Mutations in a minibinder against a periplasmic or secreted protein from Gammaproteobacteria

Target sequence, possibly one domain of the protein: MKTKLVALLVCSMTFVALADTKAVKTVTVSGSAIMQAKPDAVRLTMQIQQSSEKVSDAKQKVDEQVAALTKALRKLGVKDDQLNNAPLRIQQDYQHDPERKLPQRYQVSRDIVVSLNDLSLYSTVLQQAADLGVTQMNQAEFLVSGSDELYQKALQQAFTHAKTKASLLAQANGLKLGSAQKINEQGYAPAPVMKMTRAMSDSAEVSFGQTDIRAEVSVEFEMNSH

Starting binder: MEFIKLSDRRFLARYTRDGENRVLEAVVGLIKGAKSEEPNKQLVYVSHKDDPRKSPTLFFYPADSDVREIALEAVRKVIS

Co-folded model of the target and the binder:
């Protein structure tokens, strides 16, 4: 009886998946580009506000002023889809002399958001707002038509700028530039700023500066031996 | 709040909020009435000198308003 147990030599060849264990040389650079444009639209918030001892009296005045302003804006060609009326706000209005007991007053206000697609109307809208009892106006947003296309151009140029810098750095290190490994877009475009030019005369002039449509990228490139 | 006259129609306001120094500029100008018979109005243009990304605010006042008083009032409205 010969029982030959052939010892099974289990050579566990662990298939170590060849992970890329090489330290890849990389360079990280930022690139930027600016496209300049003049704004051609604006979104305005106009506030109409009245104070009274009676809410009903202040409300009636606010409603009349809003109606007059809306009518004036329509005559200038502002469409209904360019106007948005915020809800009526009512709050208590504290008197300026706290040592004297004064009657309670109420402040009633309404905001009107106006989109102007023609900046040539801006001075006339400002005059109408002043005449019709607008108490303040906030110029929150100047807009550039076609800004998406300008940003796409700026983004392409920002990447080209980054690539050019990275290539110079690779050559300085005796290497050639490889492929981009990571691309981070930082696409923040600043809003245009309106400037009021103070004239030496009795009038203020409003001017619109150019805005920058800025693209910025951070790119990590491989660097390879020649 | 520190309120400083720079010129007849230009003012600064310095104040501290949340541990940060803030600076406003108030410029007082005139605007023509929409109709030729309408009186001019005064306006106050309040801008954020410490942060130019913040939108300025315009305030409208009667033509006979005291320039310093409306500049101060406008600045106080922006601060509050």
């Amino acid at each position: 009886m010969k029982t030959k147990l052939v010892a099974l030599l289990v050579c566990s060849m662990t298939f170590v998946a060849l992970a890329d264990t090489k330290a890849v040389k990389t360079v990280t650079v930022s690139g930027s580009a600016i496209m300049q444009a003049k704004p051609d639209a604006v979104r305005l918030t106009m506030q109409i506000q009245q104070s009274s001892e009676k809410v009903s009296d202040a409300k009636q005045k606010v409603d009349e002023q809003v109606a007059a302003l809306t009518k004036a804006l329509r005559k200038l060609g502002v469409k209904d889809d360019q106007l948005n009326n915020a809800p009526l706000r009512i709050q208590q209005d504290y008197q300026h002399d706290p040592e004297r007991k004064l009657p309670q007053r109420y402040q009633v206000s309404r905001d009107i958001v106006v989109s102007l697609n023609d900046l040539s109307l801006y001075s006339t809208v400002l005059q109408q707002a002043a005449d019709l009892g607008v108490t303040q106006m906030n110029q929150a947003e100047f807009l550039v038509s076609g800004s998406d296309e300008l940003y796409q151009k700026a983004l392409q140029q920002a990447f080209t700028h980054a690539k050019t810098k990275a290539s110079l750095l690779a050559q300085a290190n005796g290497l050639k530039l490889g492929s981009a490994q990571k691309i981070n877009e930082q696409g923040y475009a600043p809003a245009p700023v309106m400037k009021m030019t103070r004239a030496m005369s009795d009038s203020a002039e409003v001017s619109f500066g150019q805005t920058d449509i800025r693209a910025e990228v951070s790119v990590e490139f491989e660097m390879n031996s020649h | 709040m520190e309120f400083i006259k720079l010129s007849d129609r230009r003012f600064l306001a310095r104040y501290t909020r949340d541990g940060e120094n803030r600076v406003l500029e108030a410029v007082v100008g005139l605007i023509k009435g929409a109709k030729s018979e309408e009186p001019n109005k005064q306006l106050v243009y309040v801008s954020h000198k410490d942060d130019p990304r913040k939108s300025p605010t315009l305030f409208f006042y009667p033509a006979d308003s005291d320039v310093r008083e409306i500049a101060l009032e406008a600045v106080r409205k922006v601060i509050s």

Nothing was tested at the bench, so all structures and effects on binding are model predictions.

1. L30D, in the binder's third strand, left computed binding about the same. L30 had made a backbone-to-backbone hydrogen bond with target A204, whereas the aspartate only grazed target D202, S203 and A204. Binder S55 and F60 gained contacts with target Q139 and M137, and binder T57 lost one with target Q136. These changes may have offset one another. The starting design remained the baseline.

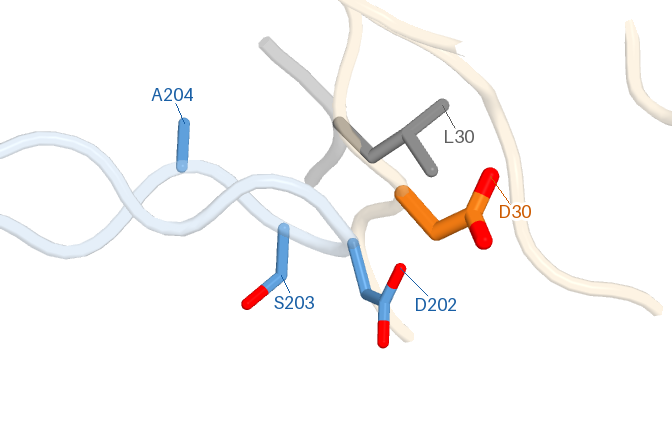
L30D beside target D202, S203 and A204, with the old side chain in gray, the new one in orange and target residues in blue. Here and below, any dashes link polar atoms that lie close in one sampled model; only those that persist from model to model count as bonds in the text.

2. S7Q, in the first strand, had a neutral predicted effect. Neither serine nor the longer glutamine made lasting contact with the target, so the exchange of polar side chains presumably had little to alter. The mutation was not kept.

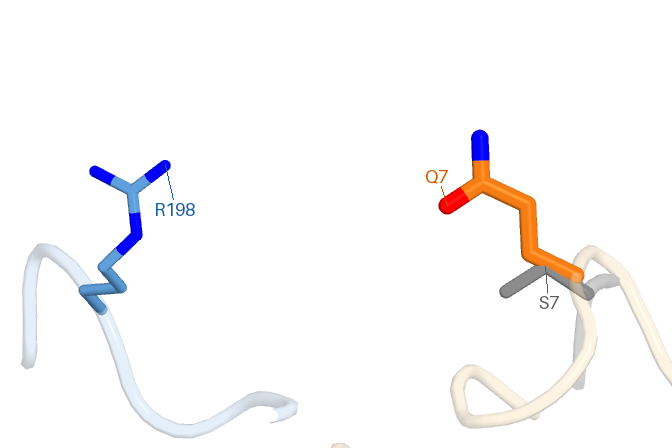
S7Q, shown with target R198.

3. L43P gave a far poorer predicted binder. L43, in the fourth strand, had rested against target M196, a pairing of hydrophobic side chains, and the model could not place the mutant reliably on the target. Proline lacks both leucine's reach and the backbone NH used in strand pairing, so it may have disturbed the binder's sheet as well as this contact.

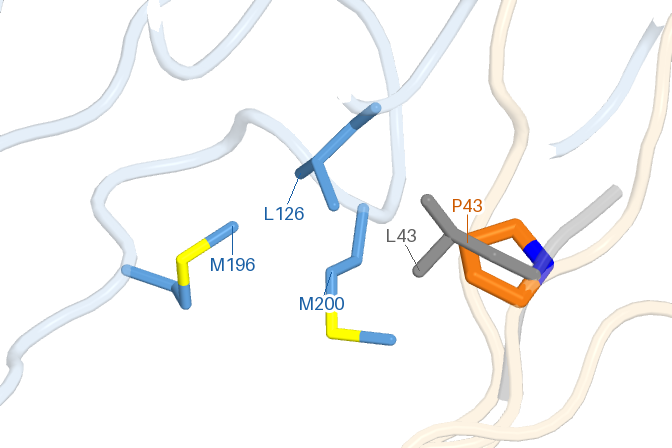
L43P with target L126, M196 and M200.

4. With F60M, the modelled interaction got weaker. F60, in the fifth strand, had lain against target L126, A130, V134 and Q136, where a helix meets a strand, while its backbone hydrogen-bonded to that of target T135. The mutant's position on the target was uncertain. Methionine is also hydrophobic, but its flexible chain probably filled this site less well than a flat, rigid ring.

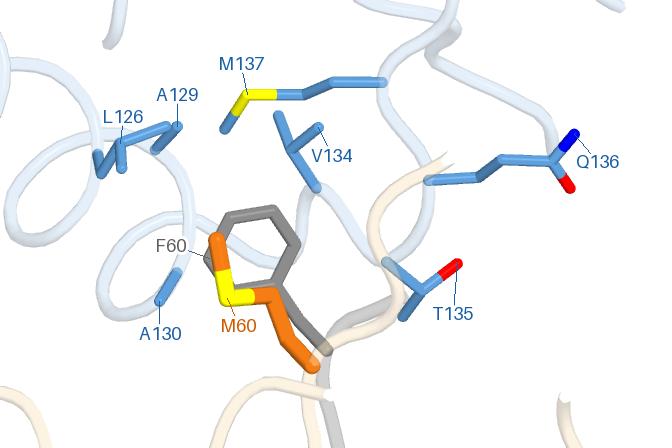
F60M among target L126, A129, A130 and V134 to M137.

5. The K35G mutant outperformed the baseline in silico and replaced it. K35, in the loop after the third strand, had only brushed target D131, and glycine made no persistent contact. The hydrogen bond from binder L30 to target A204 disappeared, as did the packing of binder K41 against target A130 and of binder Y45 against target M194. The contacts do not explain the gain, though glycine may have let the loop bend more easily.

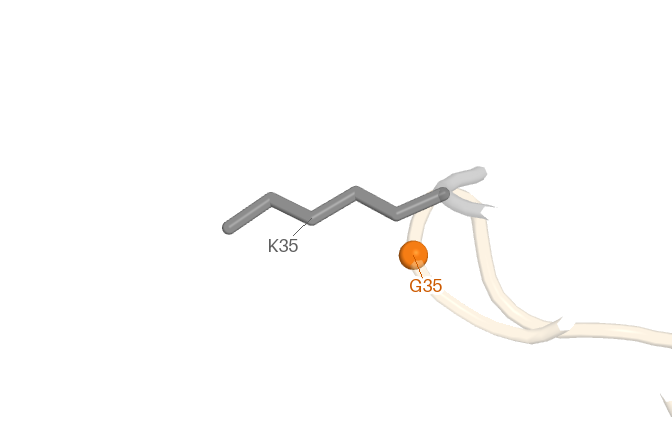
K35G, with no target residue near enough to be drawn.

6. Computed binding went down when G33T and H48S were made together. G33, in the same loop, had lightly touched target Q127 and D131, while H48, in the fourth strand, had no regular partner on the target. No dependable complex emerged. A branched threonine might have crowded the target helix or strained the loop, but neither mutation was tried alone, so the cause stayed open. Both were dropped.

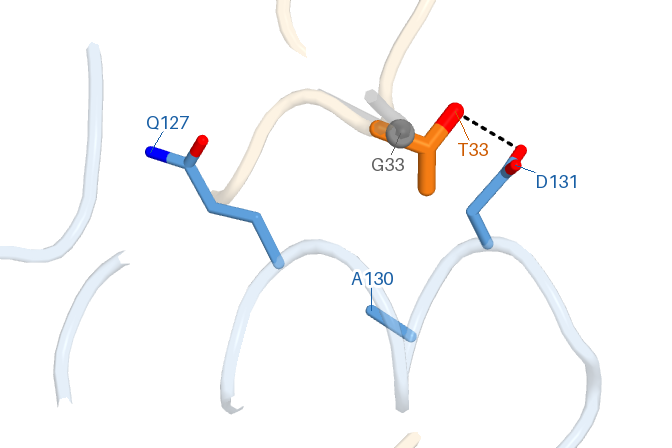
G33T near target Q127, A130 and D131.

7. T57I, in the fifth strand, performed about as well as the baseline in silico and was not kept. Threonine had skimmed target Q136, M137 and N138, and the larger isoleucine settled against Q136 and N138. Binder K41 and L43 gained packing with target A130 and L126, but binder K41 and S55 lost hydrogen bonds to the backbones of target A130 and A140. The extra packing may merely have made up for those bonds.

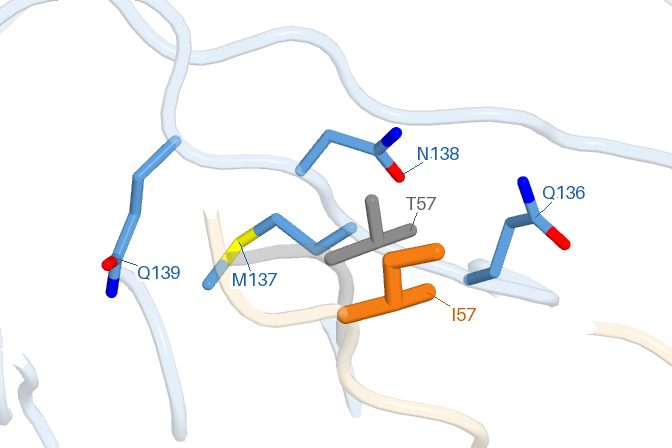
T57I alongside target Q136 to Q139.

8. F60Y had a strongly negative predicted effect. In the baseline, F60 sat among target L126, A129, A130, V134 and M137, all nonpolar, and kept its backbone bond to target T135. With tyrosine, the model found no convincing arrangement of the two proteins. The only addition was a hydroxyl, which suggests that the site had no room for it, or no partner to satisfy it once buried.

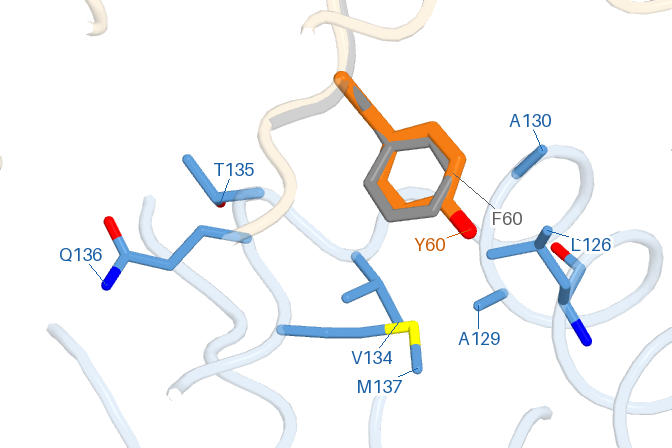
F60Y laid onto the earlier design's pose, with target L126, A129, A130 and V134 to M137.

9. After P52K, the modelled interaction was essentially unchanged. The proline, in the loop between the fourth and fifth strands, had made glancing contact with target V193 and M194, and lysine made equally faint contact with target P192. The new charge formed no salt bridge, and neither side chain appeared to contribute much. The baseline kept its proline.

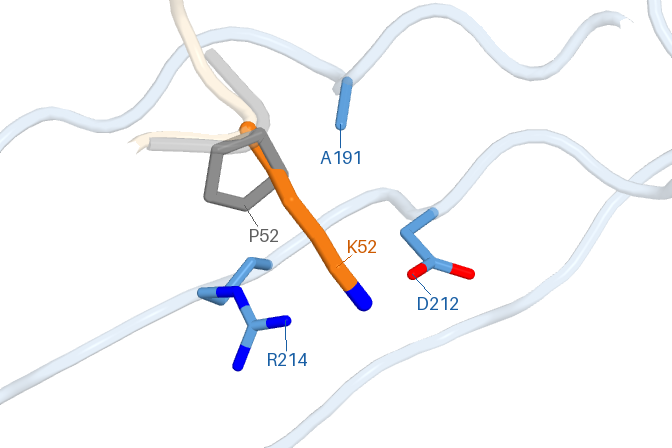
P52K with the old binder laid onto the new pose, showing target A191, D212 and R214.

10. The double mutant K41E and F60H underperformed badly in silico. K41, in the fourth strand, had hydrogen-bonded to the backbone of target A130, and F60 had filled the adjacent nonpolar site. The mutant could not be docked with any certainty. Glutamate cannot donate lysine's hydrogen bond and might be repelled by target D131, while histidine is smaller and more polar than phenylalanine. Either mutation could have been responsible.

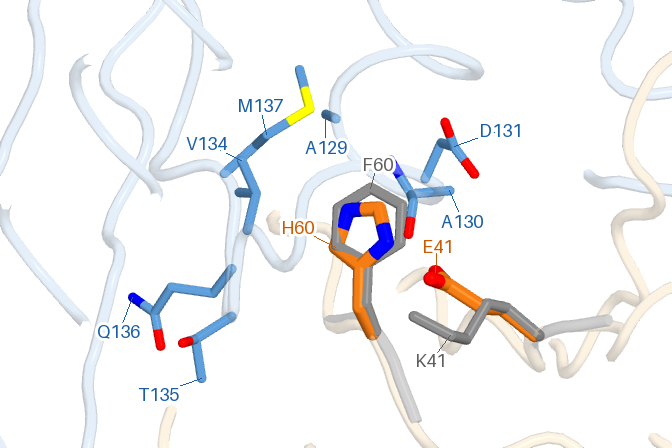
K41E and F60H laid onto the earlier design's pose, with target A129 to D131 and V134 to M137.

11. I31P sent computed binding sharply down. I31, in the third strand, had bridged L126 and A130 on the target helix and A204 on a target strand. The model offered no trustworthy placement for the mutant. As at binder position 43, proline probably cost both a hydrophobic contact and the regular shape of a strand, and this mutant could not tell those effects apart.

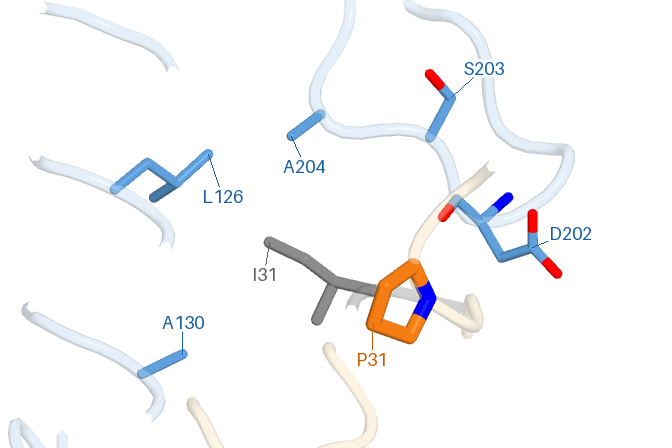
I31P with target L126, A130 and D202 to A204.

12. Combining F59L with F60M made the modelled interaction much weaker. F59 had leaned on target Q136, next to the contacts of binder F60 with the nonpolar site and target T135. With both rings gone from the fifth strand, the binding arrangement was unresolved. F60M alone had cost less, hinting that F59L added to the damage, although that earlier mutant came from a different baseline.

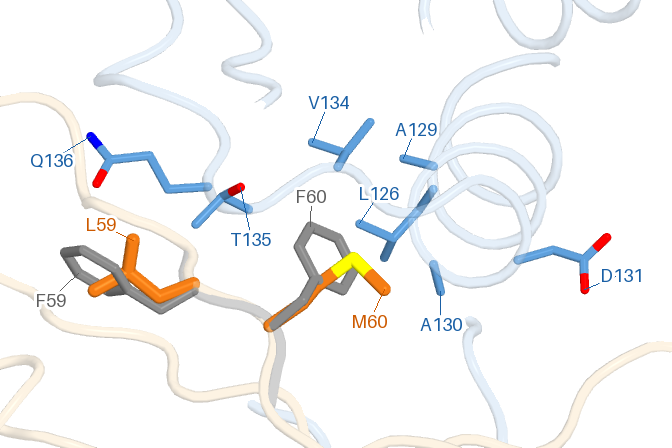
F59L and F60M laid onto the earlier design's pose, with target L126, A129 to D131 and V134 to Q136.

13. K77Q, in the binder's helix, was neither a better nor a poorer predicted binder. Lysine had stayed clear of the target, and glutamine just reached target Q136. Binder T57 gained packing against target N138, while binder S55 lost its hydrogen bond to the backbone of target A140. The charge at this peripheral position seemed unimportant, and the baseline stood.

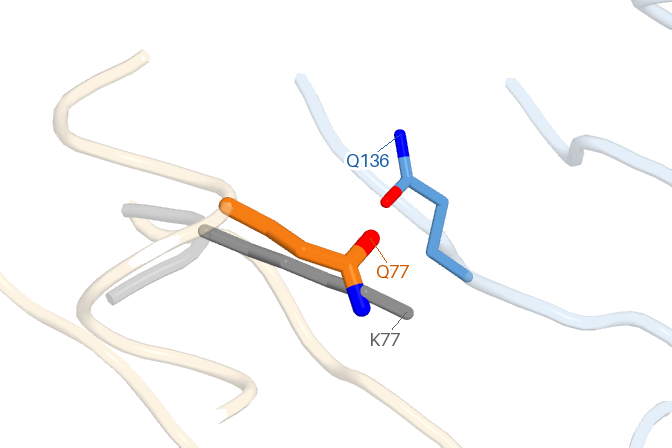
K77Q near target Q136.

14. G29E and L30Y together had a positive predicted effect, and this mutant became the baseline. In the third strand, G29 had scarcely met target A199, whereas glutamate formed a salt bridge with target R198 and lay against target A204. L30 had packed against target D202, but tyrosine only grazed target D202 to A204. The new charge pair is a plausible source of the gain. However, the binder also shifted on the target, and neither mutation was tested separately.

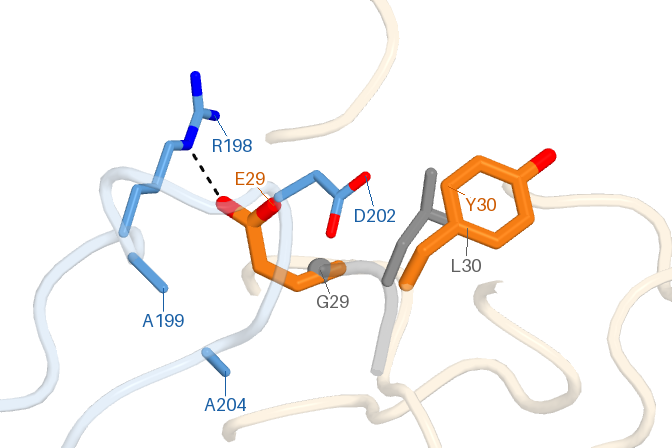
G29E and L30Y with target R198, A199, D202 and A204.

15. S55G, in the loop before the fifth strand, left the modelled interaction about as strong as before. Serine had rested on target Q139, and glycine kept only a trace of that contact. The neighbouring binder P56 gained packing and a backbone hydrogen bond with target Q139, and binder L43 reached target L126, perhaps compensating for the loss. The mutation was not carried forward.

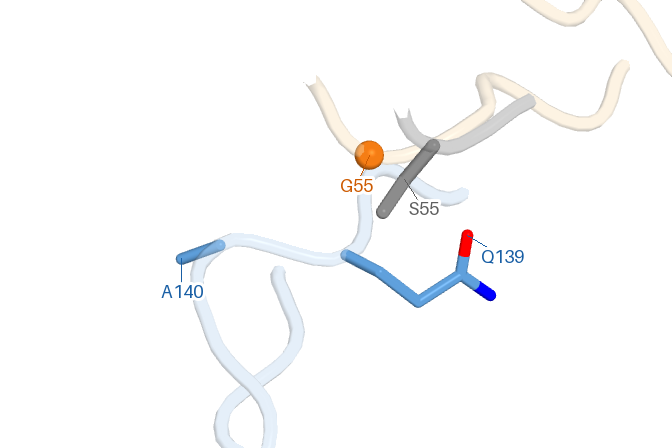
S55G beside target Q139 and A140.

16. Y45M produced a far better predicted binder, which became the baseline. Tyrosine and methionine at this fourth-strand position both lay against target M194 and M196. Elsewhere, binder K41 and L43 gained packing with target A130 and L126, and binder S55 gained a hydrogen bond to target Q139. A slimmer, flexible, nonpolar side chain may have fitted the target methionines better and let the surrounding surface settle closer.

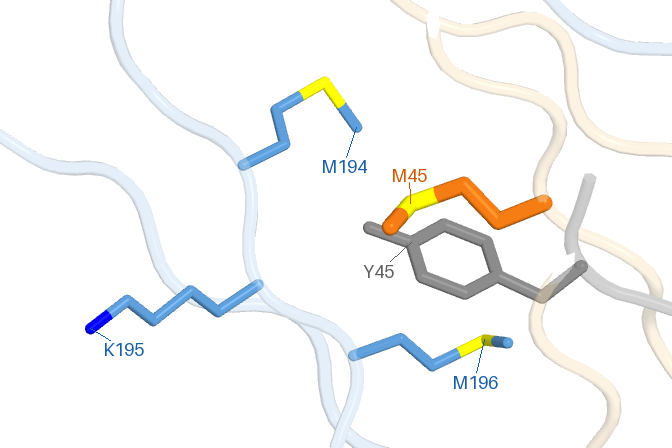
Y45M against target M194, K195 and M196.

17. With F59E, computed binding fell steeply, and the mutation was discarded. F59 had lain against target Q136, and the model could not settle on a complex for the mutant. Although glutamine is polar, it offers a surface for a ring to cover and no opposite charge for glutamate. The ring may also have supported the binder's own fold. Either reading fits the decline seen when F59L accompanied F60M.

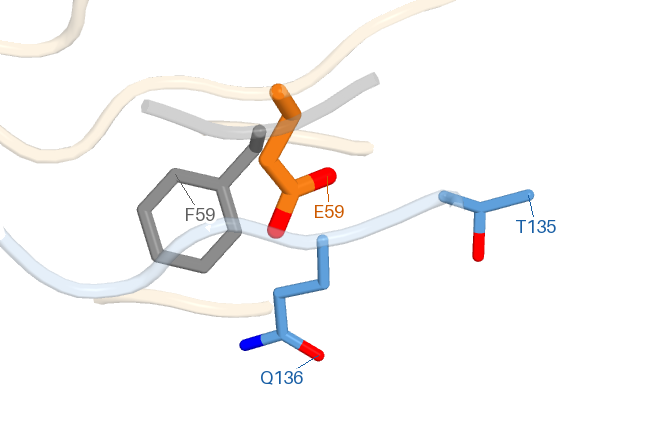
F59E with target T135 and Q136.

The best design overall was the baseline from mutant 16, a far better predicted binder than the start, with a confidently modelled interface. It carried G29E, L30Y, K35G and Y45M.

Final binder: MEFIKLSDRRFLARYTRDGENRVLEAVVEYIKGAGSEEPNKQLVMVSHKDDPRKSPTLFFYPADSDVREIALEAVRKVIS

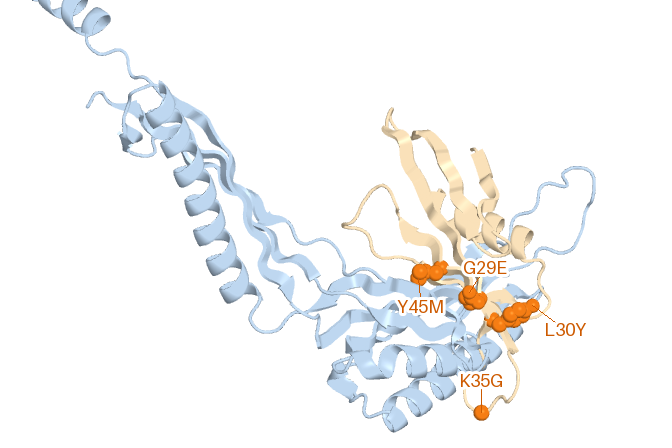
The final complex, with the target in pale blue, the binder in pale orange and side chains that differ from the start as orange spheres.

The predictions favored a hydrophobic centre held by backbone pairing. Binder L58 and F60 hydrogen-bonded to the backbones of target M137 and T135, and binder Y30 to that of target A204. Phenylalanine was preferred at binder position 60, against target L126, A129, A130 and V134, and at 59, against target Q136. Binder I31 and L43 added aliphatic packing around target L126, and binder L58 met target Y122 and M137. Target M194 and M196 were better served by methionine than by tyrosine at binder position 45.

Around that centre, the predictions favored glycine at binder position 35 and glutamate at 29, facing target R198, though the glutamate was only tested together with Y30. Binder K41 and N40 supplied hydrogen bonds to target A130 and D131. The substitutions tried singly at binder positions 7, 30, 52, 55, 57 and 77 made little difference. The changes to avoid, on the computed evidence, were proline at binder positions 31 and 43, glutamate at 59, methionine or tyrosine at 60, and the pairs G33T with H48S, K41E with F60H, and F59L with F60M.